Antibody variants against a phosphopantetheine-binding protein

The target was a phosphopantetheine-binding protein from Actinomycetes: MDISPPPTEHELRAVIAPALGIEPALIEPDANLVLLGLSSLEIMRLVSRWRKARVPVQFDELVAAPTLNGWLAHFASLAPAVPGDAGAV

The starting antibody Fv, with its heavy chain (HC) and light chain (LC) each numbered sequentially, was: VH: EVQLVQSGAEVKKPGASVKVSCKASGYSDRIHIDHWVRQAPGQGLEWIGGINTKGGKTFYRRKFQGRVTMTADTSTSTVYMELSSLRSEDTAVYYCARLVLLWPEQPVYWGQGTLVTVSS VL: DVQVTQSPSSLSASVGDRVTITCRSSQSFSDIIIYKFLSWYLHKPGKAPQLLIYEVSKRASGVPDRFSGSGSGTDFTLTISSLQPEDFATYYCQQQYKPGQTFGQGTKVEIK

Modelled complex:
């Protein structure tokens, strides 16, 4: 079973922007995504997708720091120092 | 620091429309939603809707759906709220409020308010 | 829309009193994360509303320590530990929802 790398910032912007109605490039890295309109259901769907790809993302962590930077930091905390290695441990 | 300056008081007849402006000044081009909140005499605060100026996406309270239009002119840093088919119960002070959507803090800036009086 | 109910609608208190105001958000929606975005505002006639508390318990910049917020689920509380003369005002809870907002009906705190 191959392990997919966690999403890049570019990929995160691409999946989030349609839900917010904002151009991907205009989403500031520390913008509060929940207050911008990203729902629990949309976050849960993303979590399900990433977990199926063997990235052990936690819903509560995404909500606790609901920004691109917070999400990228959470993803980095799940992977060891090797870029793109998603959750083999 | 952001300051919000609203247009002046308006007196309207029932059935007319009013368009209130809210001009931002000061240094900040951070992502935000500009909200509109009103207070009728003797009443509490009531949210009307908001606009995200970086996409023009609007969010209206159901009560105002169909009577309110919010727009933004990014070249002048001004947002507008237009309320149509005015009734006497629309008499209120209308506030704009900018919620800067940065985490972990939640800065909010308020305009001075605009009195709209609807009378026959 | 999320509905927000405040209690009491008014109260009388003296300087130095502990004041407690409660707020309940409806659960008519399945979006469980929205309840963490509960704020408290102070409003005086002729002035714009002033943010006191955001995200249930975080004090806004410049807000004195006597103001505190707490709560979980759908039940939330604003506490003023020792009421000061400048605290006589109307207080509103506010719930954020899919960037929409809902204010409680307000609690007027009057001098006894």
């Amino acid at each position: 079973m191959d392990i997919s790398p966690p999403p890049t910032e570019h990929e995160l912007r691409a999946v989030i922007a349609p839900a917010l109605g904002i151009e991907p490039a205009l989403i500031e890295p520390d913008a509060n995504l929940v207050l911008l309109g990203l729902s629990s259901l949309e976050i849960m769907r993303l979590v399900s997708r990433w977990r199926k790809a063997r990235v052990p993302v936690q819903f509560d962590e995404l909500v606790a720091a609901p920004t691109l930077n917070g999400w990228l930091a959470h993803f980095a905390s799940l992977a060891p120092a090797v870029p793109g290695d998603a959750g083999a441990v | 620091e952001v300051q919000l300056v609203q247009s002046g008081a308006e007196v309207k007849k029932p059935g007319a429309s009013v368009k209130v402006s809210c001009k931002a000044s000061g240094y900040s081009d951070r992502i935000h939603i500009d909200h509109w909140v009103r207070q009728a005499p003797g009443q509490g605060l009531e949210w009307i809707g908001g606009i995200n100026t970086k996409g023009g996406k609007t969010f209206y309270r159901r009560k105002f759906q169909g009577r309110v239009t919010m727009t933004a002119d990014t070249s002048t840093s001004t947002v507008y709220m237009e309320l149509s088919s005015l009734r006497s119960e629309d008499t209120a002070v209308y506030y704009c409020a900018r919620l800067v959507l940065l985490w972990p803090e939640q800065p909010v800036y308020w305009g001075q308010g605009t009195l709209v009086t609807v009378s026959s | 829309d999320v509905q927000v109910t405040q209690s009491p609608s008014s109260l009388s208190a003296s300087v130095g009193d502990r004041v407690t105001i409660t707020c309940r958000s409806s659960q008519s929606f399945s979006d469980i994360i929205i309840y963490k975005f509960l704020s408290w505002y102070l409003h005086k006639p002729g002035k714009a509303p002033q943010l006191l508390i955001y995200e249930v318990s975080k004090r806004a910049s410049g807000v004195p320590d006597r103001f505190s917020g707490s709560g979980s689920g759908t039940d939330f509380t604003l506490t003023i530990s020792s009421l000061q003369p400048e605290d006589f005002a109307t207080y509103y809870c506010q719930q954020q929802y899919k960037p929409g907002q809902t204010f409680g009906q307000g609690t007027k705190v009057e001098i006894k």

All structures and outcomes here were computed rather than measured, and real binding may differ.

1. The first variant changed HC tryptophan 103 to histidine in CDR-H3. The tryptophan lay against target Ala65, Pro66 and Thr67 and shared a backbone hydrogen bond with target Asp30. Predicted binding was probably reduced, so the starting design remained the running best. Histidine kept most of these contacts and bonded to the backbone of target Ala64, but lost Ala65. Its smaller ring may have covered this loop less well.

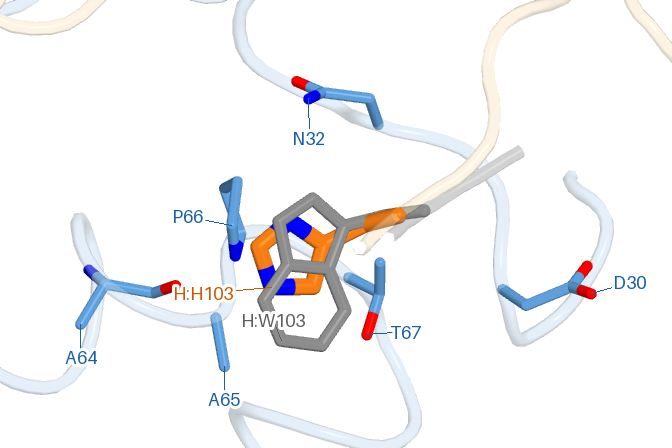
HC tryptophan 103 to histidine, with the old side chain gray, the new one orange and target residues, including Asp30 and Ala64 to Thr67, blue. These views use one predicted model apiece and draw its polar contacts as dashes; the text follows the consensus of the predictions, so the two can differ.

2. HC leucine 102 to valine in CDR-H3 was paired with LC proline 99 to leucine in CDR-L3. The old leucine grazed target Glu28 and Asp30, and the proline grazed target Leu35, Leu36 and Gly37. This variant ranked higher and became the running best. LC Leu99 settled against target Leu36 and Gly37, HC Val102 only brushed target Asp30, and HC Trp103 reached target Asn32. Added packing may have helped, though neither substitution was tested alone.

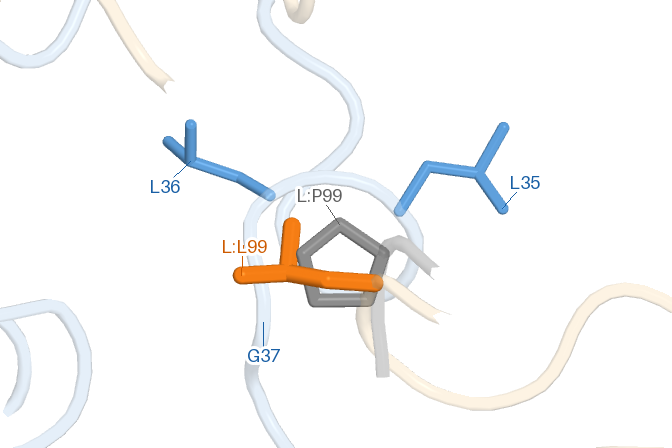
LC proline 99 to leucine, beside target Leu35, Leu36 and Gly37.

3. Next came HC tryptophan 103 to lysine with LC phenylalanine 37 to isoleucine in CDR-L1. The tryptophan covered target Asn32 and Ala65 to Thr67, while the phenylalanine rested on target Val34 and Leu35. The result was a large predicted loss. Neither new side chain could be placed reliably, so no contacts were available to explain it.

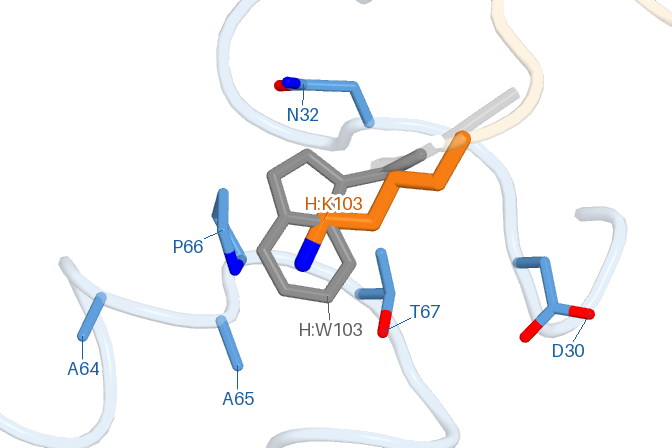
HC tryptophan 103 to lysine, with target Asp30, Asn32 and Ala64 to Thr67.

4. The same aromatic residues, with the same target partners, were changed again: HC tryptophan 103 to leucine and LC phenylalanine 37 to leucine. The variant ranked far lower than the running best. LC Leu37 still met target Val34 and Leu35, but HC Leu103 only skimmed the tryptophan's site, and LC Gln96 lost target Leu35. Hydrophobic character alone seemed unable to replace the broad rings.

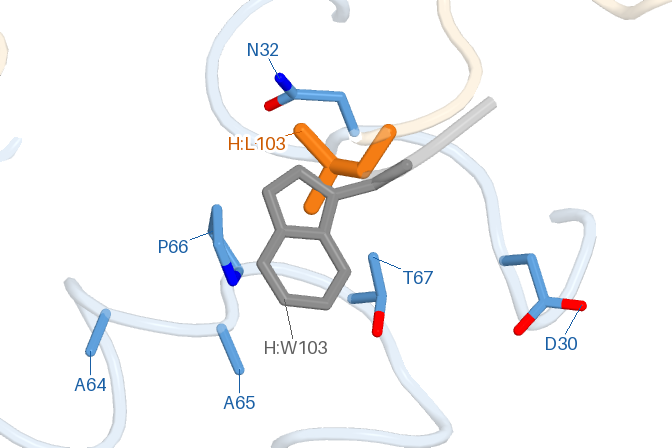
HC tryptophan 103 to leucine, near target Asp30, Asn32 and Ala64 to Thr67.

5. In CDR-H1, HC arginine 30 to histidine accompanied HC isoleucine 31 to proline. The arginine formed salt bridges with target Glu28 and Asp30; the isoleucine touched target Glu28 and Leu36 and bonded to Glu28 through its backbone. Predicted binding was greatly reduced. HC His30 made no lasting contact, and HC Pro31 touched target Glu28 and Ala31 without the hydrogen bond. Histidine is mostly uncharged and proline has no backbone NH, so both probably suited this acidic patch poorly.

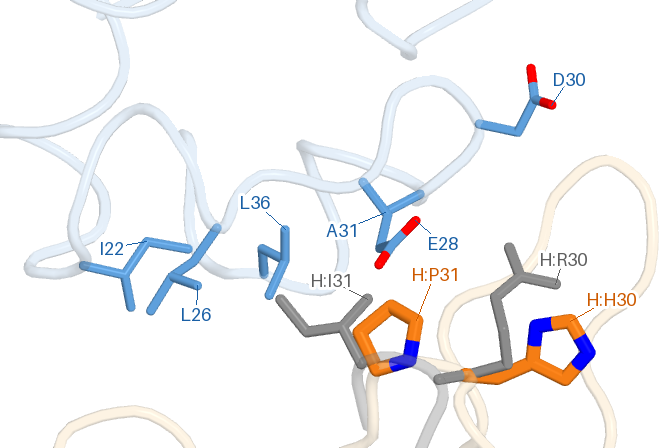
HC arginine 30 to histidine and isoleucine 31 to proline, with target Glu28, Asp30, Ala31 and Leu36.

6. This variant combined HC isoleucine 31 to valine with HC asparagine 52 to methionine in CDR-H2. The isoleucine contacted target Glu28 and Leu36, and the asparagine lightly touched target Ile22 and Leu36. Predicted binding was essentially unchanged, and neither substitution was kept. HC Val31 retained the backbone bond but lost target Leu36, which HC Met52 picked up, so the effects may have cancelled.

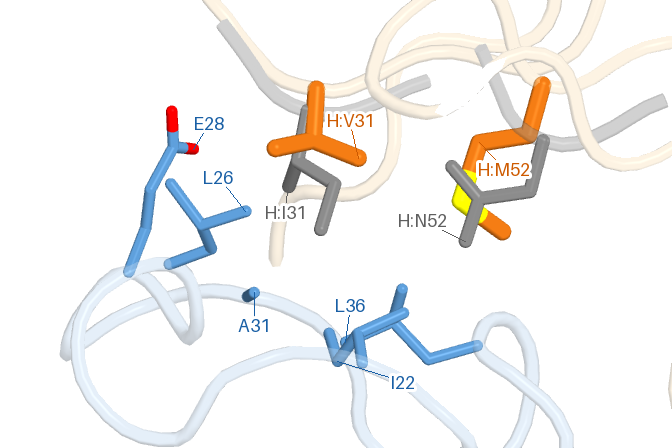
HC isoleucine 31 to valine and asparagine 52 to methionine, with target Ile22, Glu28 and Leu36.

7. HC tryptophan 103 to arginine, made alone, replaced the ring lying on target Asn32 and Ala65 to Thr67. It was predicted to weaken binding sharply. Arginine preserved the backbone bond to target Asp30 but packed only against target Thr67. This suggested that much of the position's value lay in the wide, flat indole surface, which a flexible charged chain could not supply.

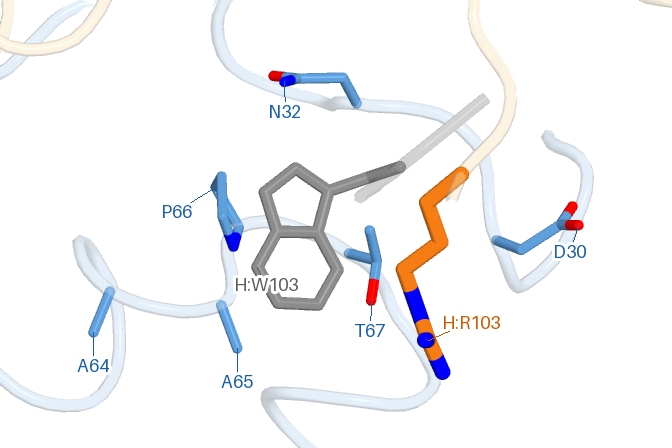
HC tryptophan 103 to arginine, beside target Asp30, Asn32 and Ala64 to Thr67.

8. HC asparagine 52 to isoleucine altered a residue at the edge of target Ile22 and Leu36. Predicted binding improved, giving a new running best. Isoleucine itself still made only glancing contact. Elsewhere, HC Lys57 bonded to the backbone of target Leu20, the LC Ile33 backbone bonded to target Ser40, and HC Ile31 shifted from target Leu36 to Leu26, while HC Leu101 lost its bond to target Asn32. The benefit may have been indirect, with the branched side chain adjusting how the loops sat.

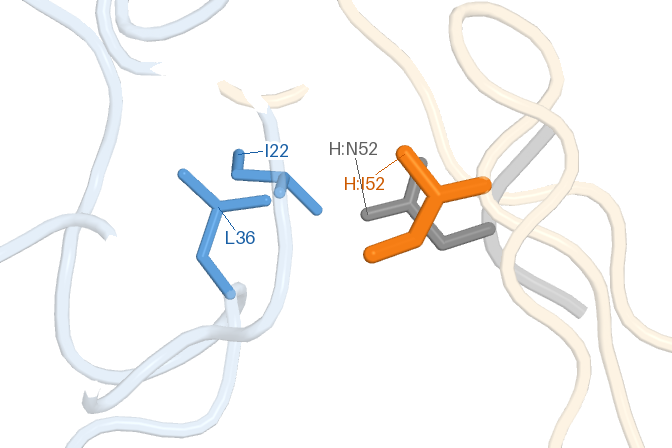
HC asparagine 52 to isoleucine, near target Ile22 and Leu36.

9. HC glycine 55 to tryptophan in CDR-H2 came with LC lysine 36 to valine in CDR-L1. The glycine scarcely reached target Leu26, and the lysine lay against target Val63. A large predicted loss followed. HC Trp55 contacted target Leu20, Ile22 and Leu36, but LC Val36 had no stable partner, HC Arg30 lost its bridge to target Asp30, and HC Ile31 and Lys54 left target Leu26. The bulky ring may have displaced its neighbours, and removing the lysine may also have mattered.

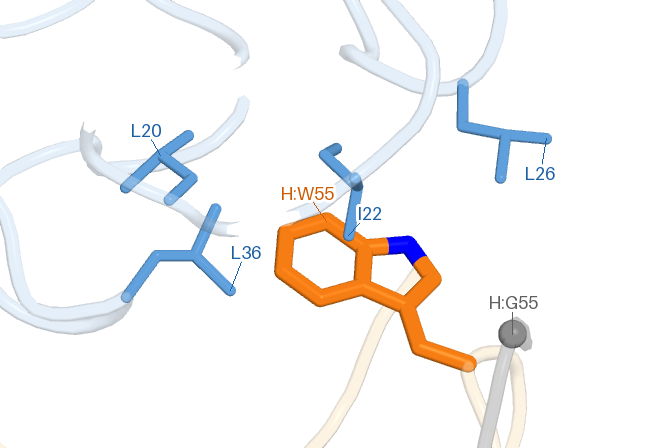
HC glycine 55 to tryptophan, with target Leu20, Ile22, Leu26 and Leu36.

10. The substitutions here were HC lysine 57 to serine in CDR-H2 and HC valine 102 to tyrosine. The lysine bonded to the backbone of target Leu20, and the valine brushed target Asp30. Together they ranked far lower. HC Ser57 merely grazed target Gly21, while HC Tyr102 pressed against target Asp30. Serine was probably too short to keep the bond, although a cost from the bulky tyrosine could not be excluded.

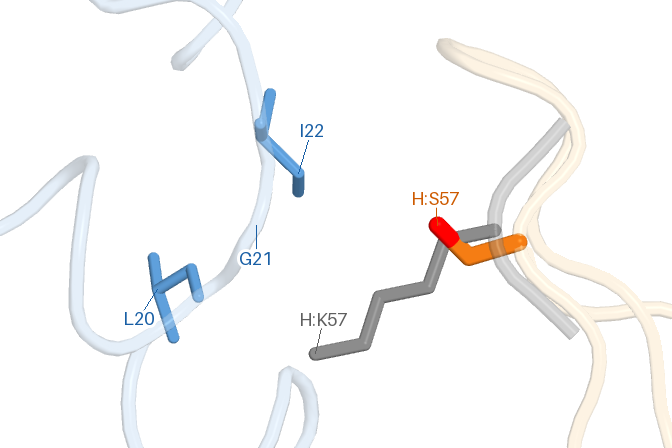
HC lysine 57 to serine, beside target Leu20, Gly21 and Ile22.

11. HC arginine 30 to lysine was combined with LC isoleucine 32 to tyrosine in CDR-L1. The arginine bridged target Glu28 and Asp30; the isoleucine touched target Phe59 and bonded through its backbone to target Ser40. The variant ranked about level with the running best, which stayed in place. HC Lys30 kept only the Asp30 bridge, and LC Tyr32 made no persistent contact. A positive charge may have sufficed at HC 30, and the LC 32 contacts appeared dispensable.

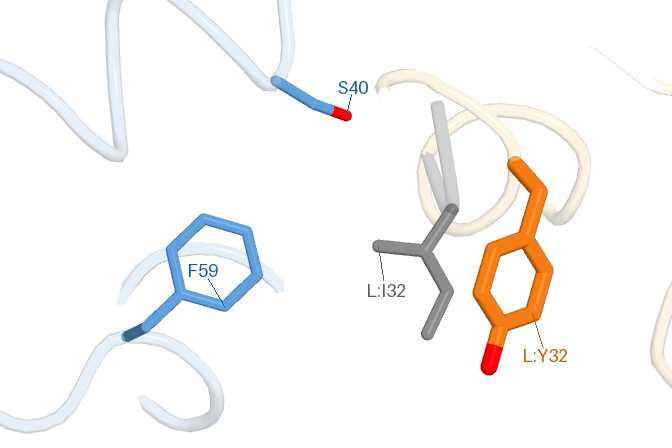
LC isoleucine 32 to tyrosine, with target Ser40 and Phe59.

12. HC isoleucine 31 to histidine was tried with HC lysine 54 to threonine in CDR-H2. Both old residues touched target Leu26 and engaged target Glu28, the lysine through a salt bridge. Predicted binding fell steeply. HC His31 added a bond to the backbone of target Leu26, and HC Thr54 still touched that leucine, but target Glu28 lost its bridges to HC 54 and HC Arg30. The new hydrogen bond apparently could not make up for the lost charge pairing.

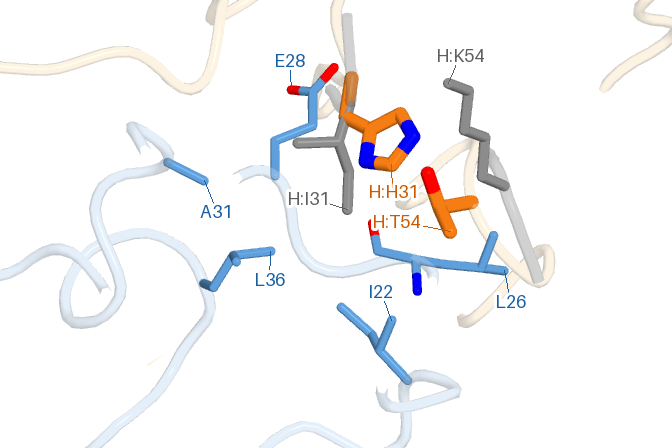
HC isoleucine 31 to histidine and lysine 54 to threonine, near target Leu26, Glu28 and Leu36.

13. HC isoleucine 31 to leucine was joined by LC phenylalanine 37 to tyrosine. The isoleucine contacted target Leu26 and Glu28, and the phenylalanine target Val34 and Leu35. The pair gave a predicted gain and became the running best. HC Leu31 kept its backbone bond to target Glu28 and traded Leu26 for Leu36. LC Tyr37 retained the ring's packing and added a hydrogen bond to target Asn32, while LC Ile32 and Ile33 lost their bonds to target Ser40. The new hydroxyl, the leucine's fit or both could have been responsible.

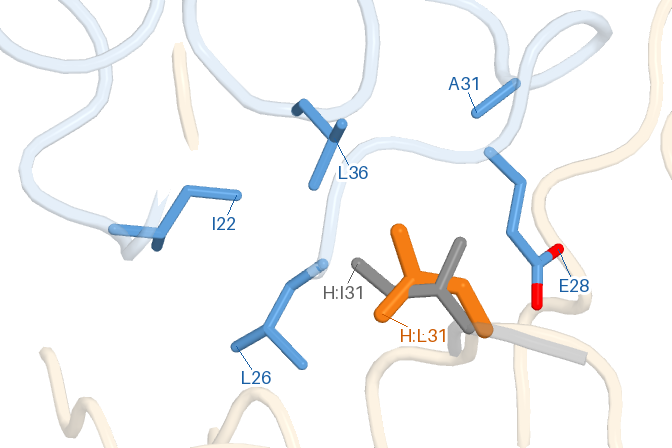
HC isoleucine 31 to leucine, with target Leu26, Glu28 and Leu36.

14. LC isoleucine 32 to leucine reshaped a side chain resting on target Phe59. Predicted binding stayed about the same, and isoleucine was retained. Leucine gave up that contact and gained a backbone hydrogen bond to target Ser40, perhaps an even exchange at a tolerant position.

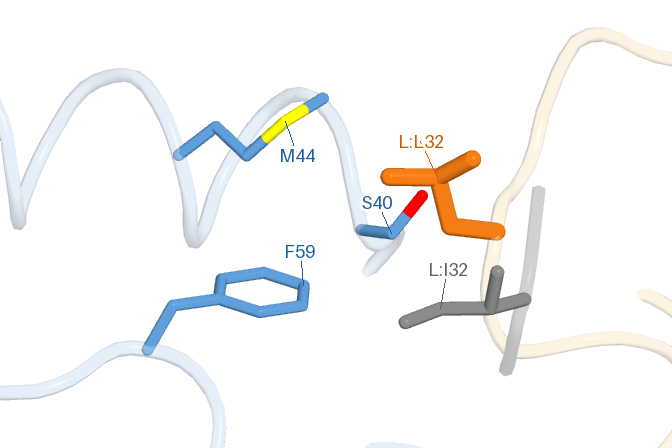
LC isoleucine 32 to leucine, near target Ser40, Met44 and Phe59.

15. In CDR-L3, LC lysine 98 to glycine accompanied LC leucine 99 to proline. The lysine skimmed target Val34, Leu35, Gly37 and Ser39, and the leucine sat against target Leu36 and Gly37. The ranking hardly moved, so the running best stood. Both new residues made only faint contact, while LC Asp31 gained target Ser39 and LC Ile33 gained target Phe59. These contacts may have compensated, or the leucine may have contributed little in variant 2.

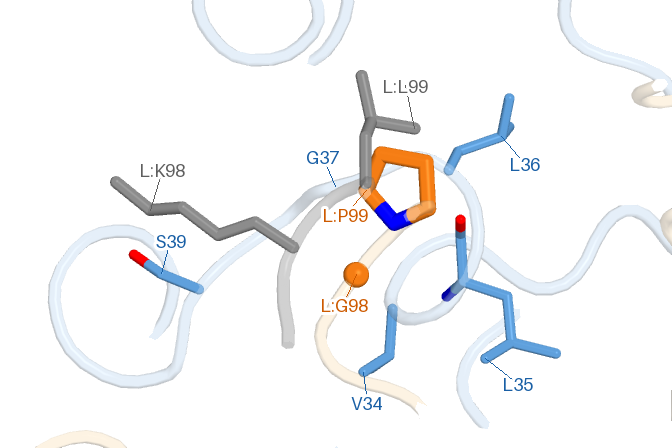
LC lysine 98 to glycine and leucine 99 to proline, with target Val34 to Gly37 and Ser39.

16. LC aspartate 31 to glutamine changed a CDR-L1 residue that touched and hydrogen-bonded to target Ser40. There was no clear predicted gain or loss, and the substitution was not carried forward. Glutamine only grazed that serine, while LC Lys98 gained contact with target Ser39. The original bond may have been worth little, as is common where water competes for polar groups.

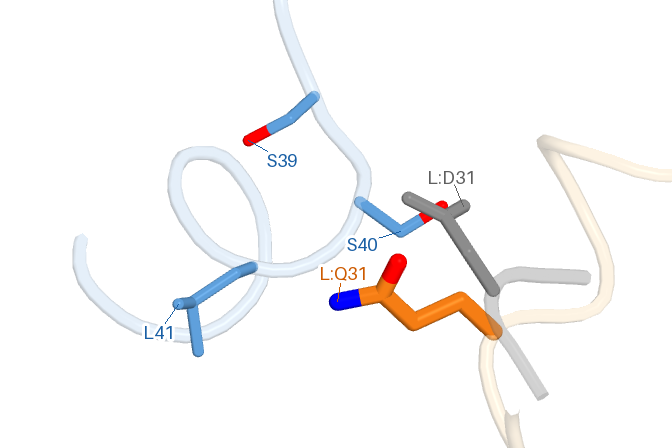
LC aspartate 31 to glutamine, beside target Ser39, Ser40 and Leu41.

17. HC arginine 30 to phenylalanine was paired with HC tryptophan 103 to asparagine. The arginine bridged target Glu28 and Asp30, and the tryptophan covered target Asn32 and Ala65 to Thr67. This variant ranked lower. HC Phe30 hardly reached target Glu28. HC Asn103 bonded to target Asp30 and Asn32 and touched Thr67, but left Ala65 and Pro66. The missing charge and the reduced packing were both plausible causes.

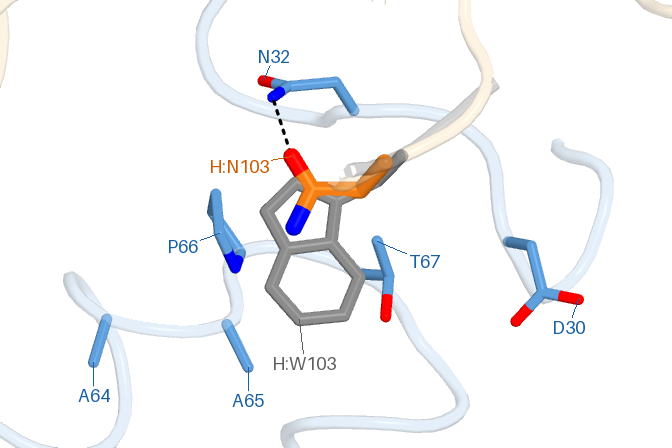
HC tryptophan 103 to asparagine, with target Asp30, Asn32 and Ala64 to Thr67.

The best design overall was variant 13, which ranked far higher than the start and had a confidently predicted interface. It carried HC isoleucine 31 to leucine, HC asparagine 52 to isoleucine, HC leucine 102 to valine, LC phenylalanine 37 to tyrosine and LC proline 99 to leucine.

Its sequence was: VH: EVQLVQSGAEVKKPGASVKVSCKASGYSDRLHIDHWVRQAPGQGLEWIGGIITKGGKTFYRRKFQGRVTMTADTSTSTVYMELSSLRSEDTAVYYCARLVLVWPEQPVYWGQGTLVTVSS VL: DVQVTQSPSSLSASVGDRVTITCRSSQSFSDIIIYKYLSWYLHKPGKAPQLLIYEVSKRASGVPDRFSGSGSGTDFTLTISSLQPEDFATYYCQQQYKLGQTFGQGTKVEIK

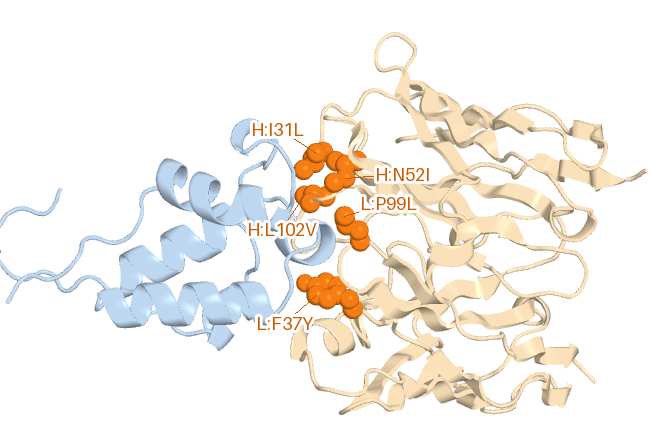
The whole final complex, with the target pale blue, the binder pale orange and the side chains that differ from the start as orange spheres.

Against this target, the predictions most consistently favored tryptophan at HC 103, spread over target Asn32 and the Ala65 to Thr67 loop. They also favored positive side chains at HC 30 and HC 54, facing the acidic patch of target Glu28 and Asp30, and a lysine at HC 57 to reach the backbone of target Leu20. Isoleucine was preferred to asparagine at HC 52, despite making little direct contact.

The target's hydrophobic Val34 to Leu36 stretch was best matched by largely nonpolar partners, including leucines at HC 31, HC 99 and HC 101 and an aromatic ring at LC 37, where tyrosine also bonded to target Asn32. LC 31, 32, 98 and 99 tolerated the changes tried.

The predictions argued against replacing HC Trp103 with smaller or charged residues. On the less certain evidence of paired substitutions, they also disfavored removing the positive charges at HC 30, 54 and 57 or LC 36, placing proline at HC 31, where the backbone bonded to target Glu28, and adding bulky rings at HC 55 or HC 102, even when those rings made new contacts.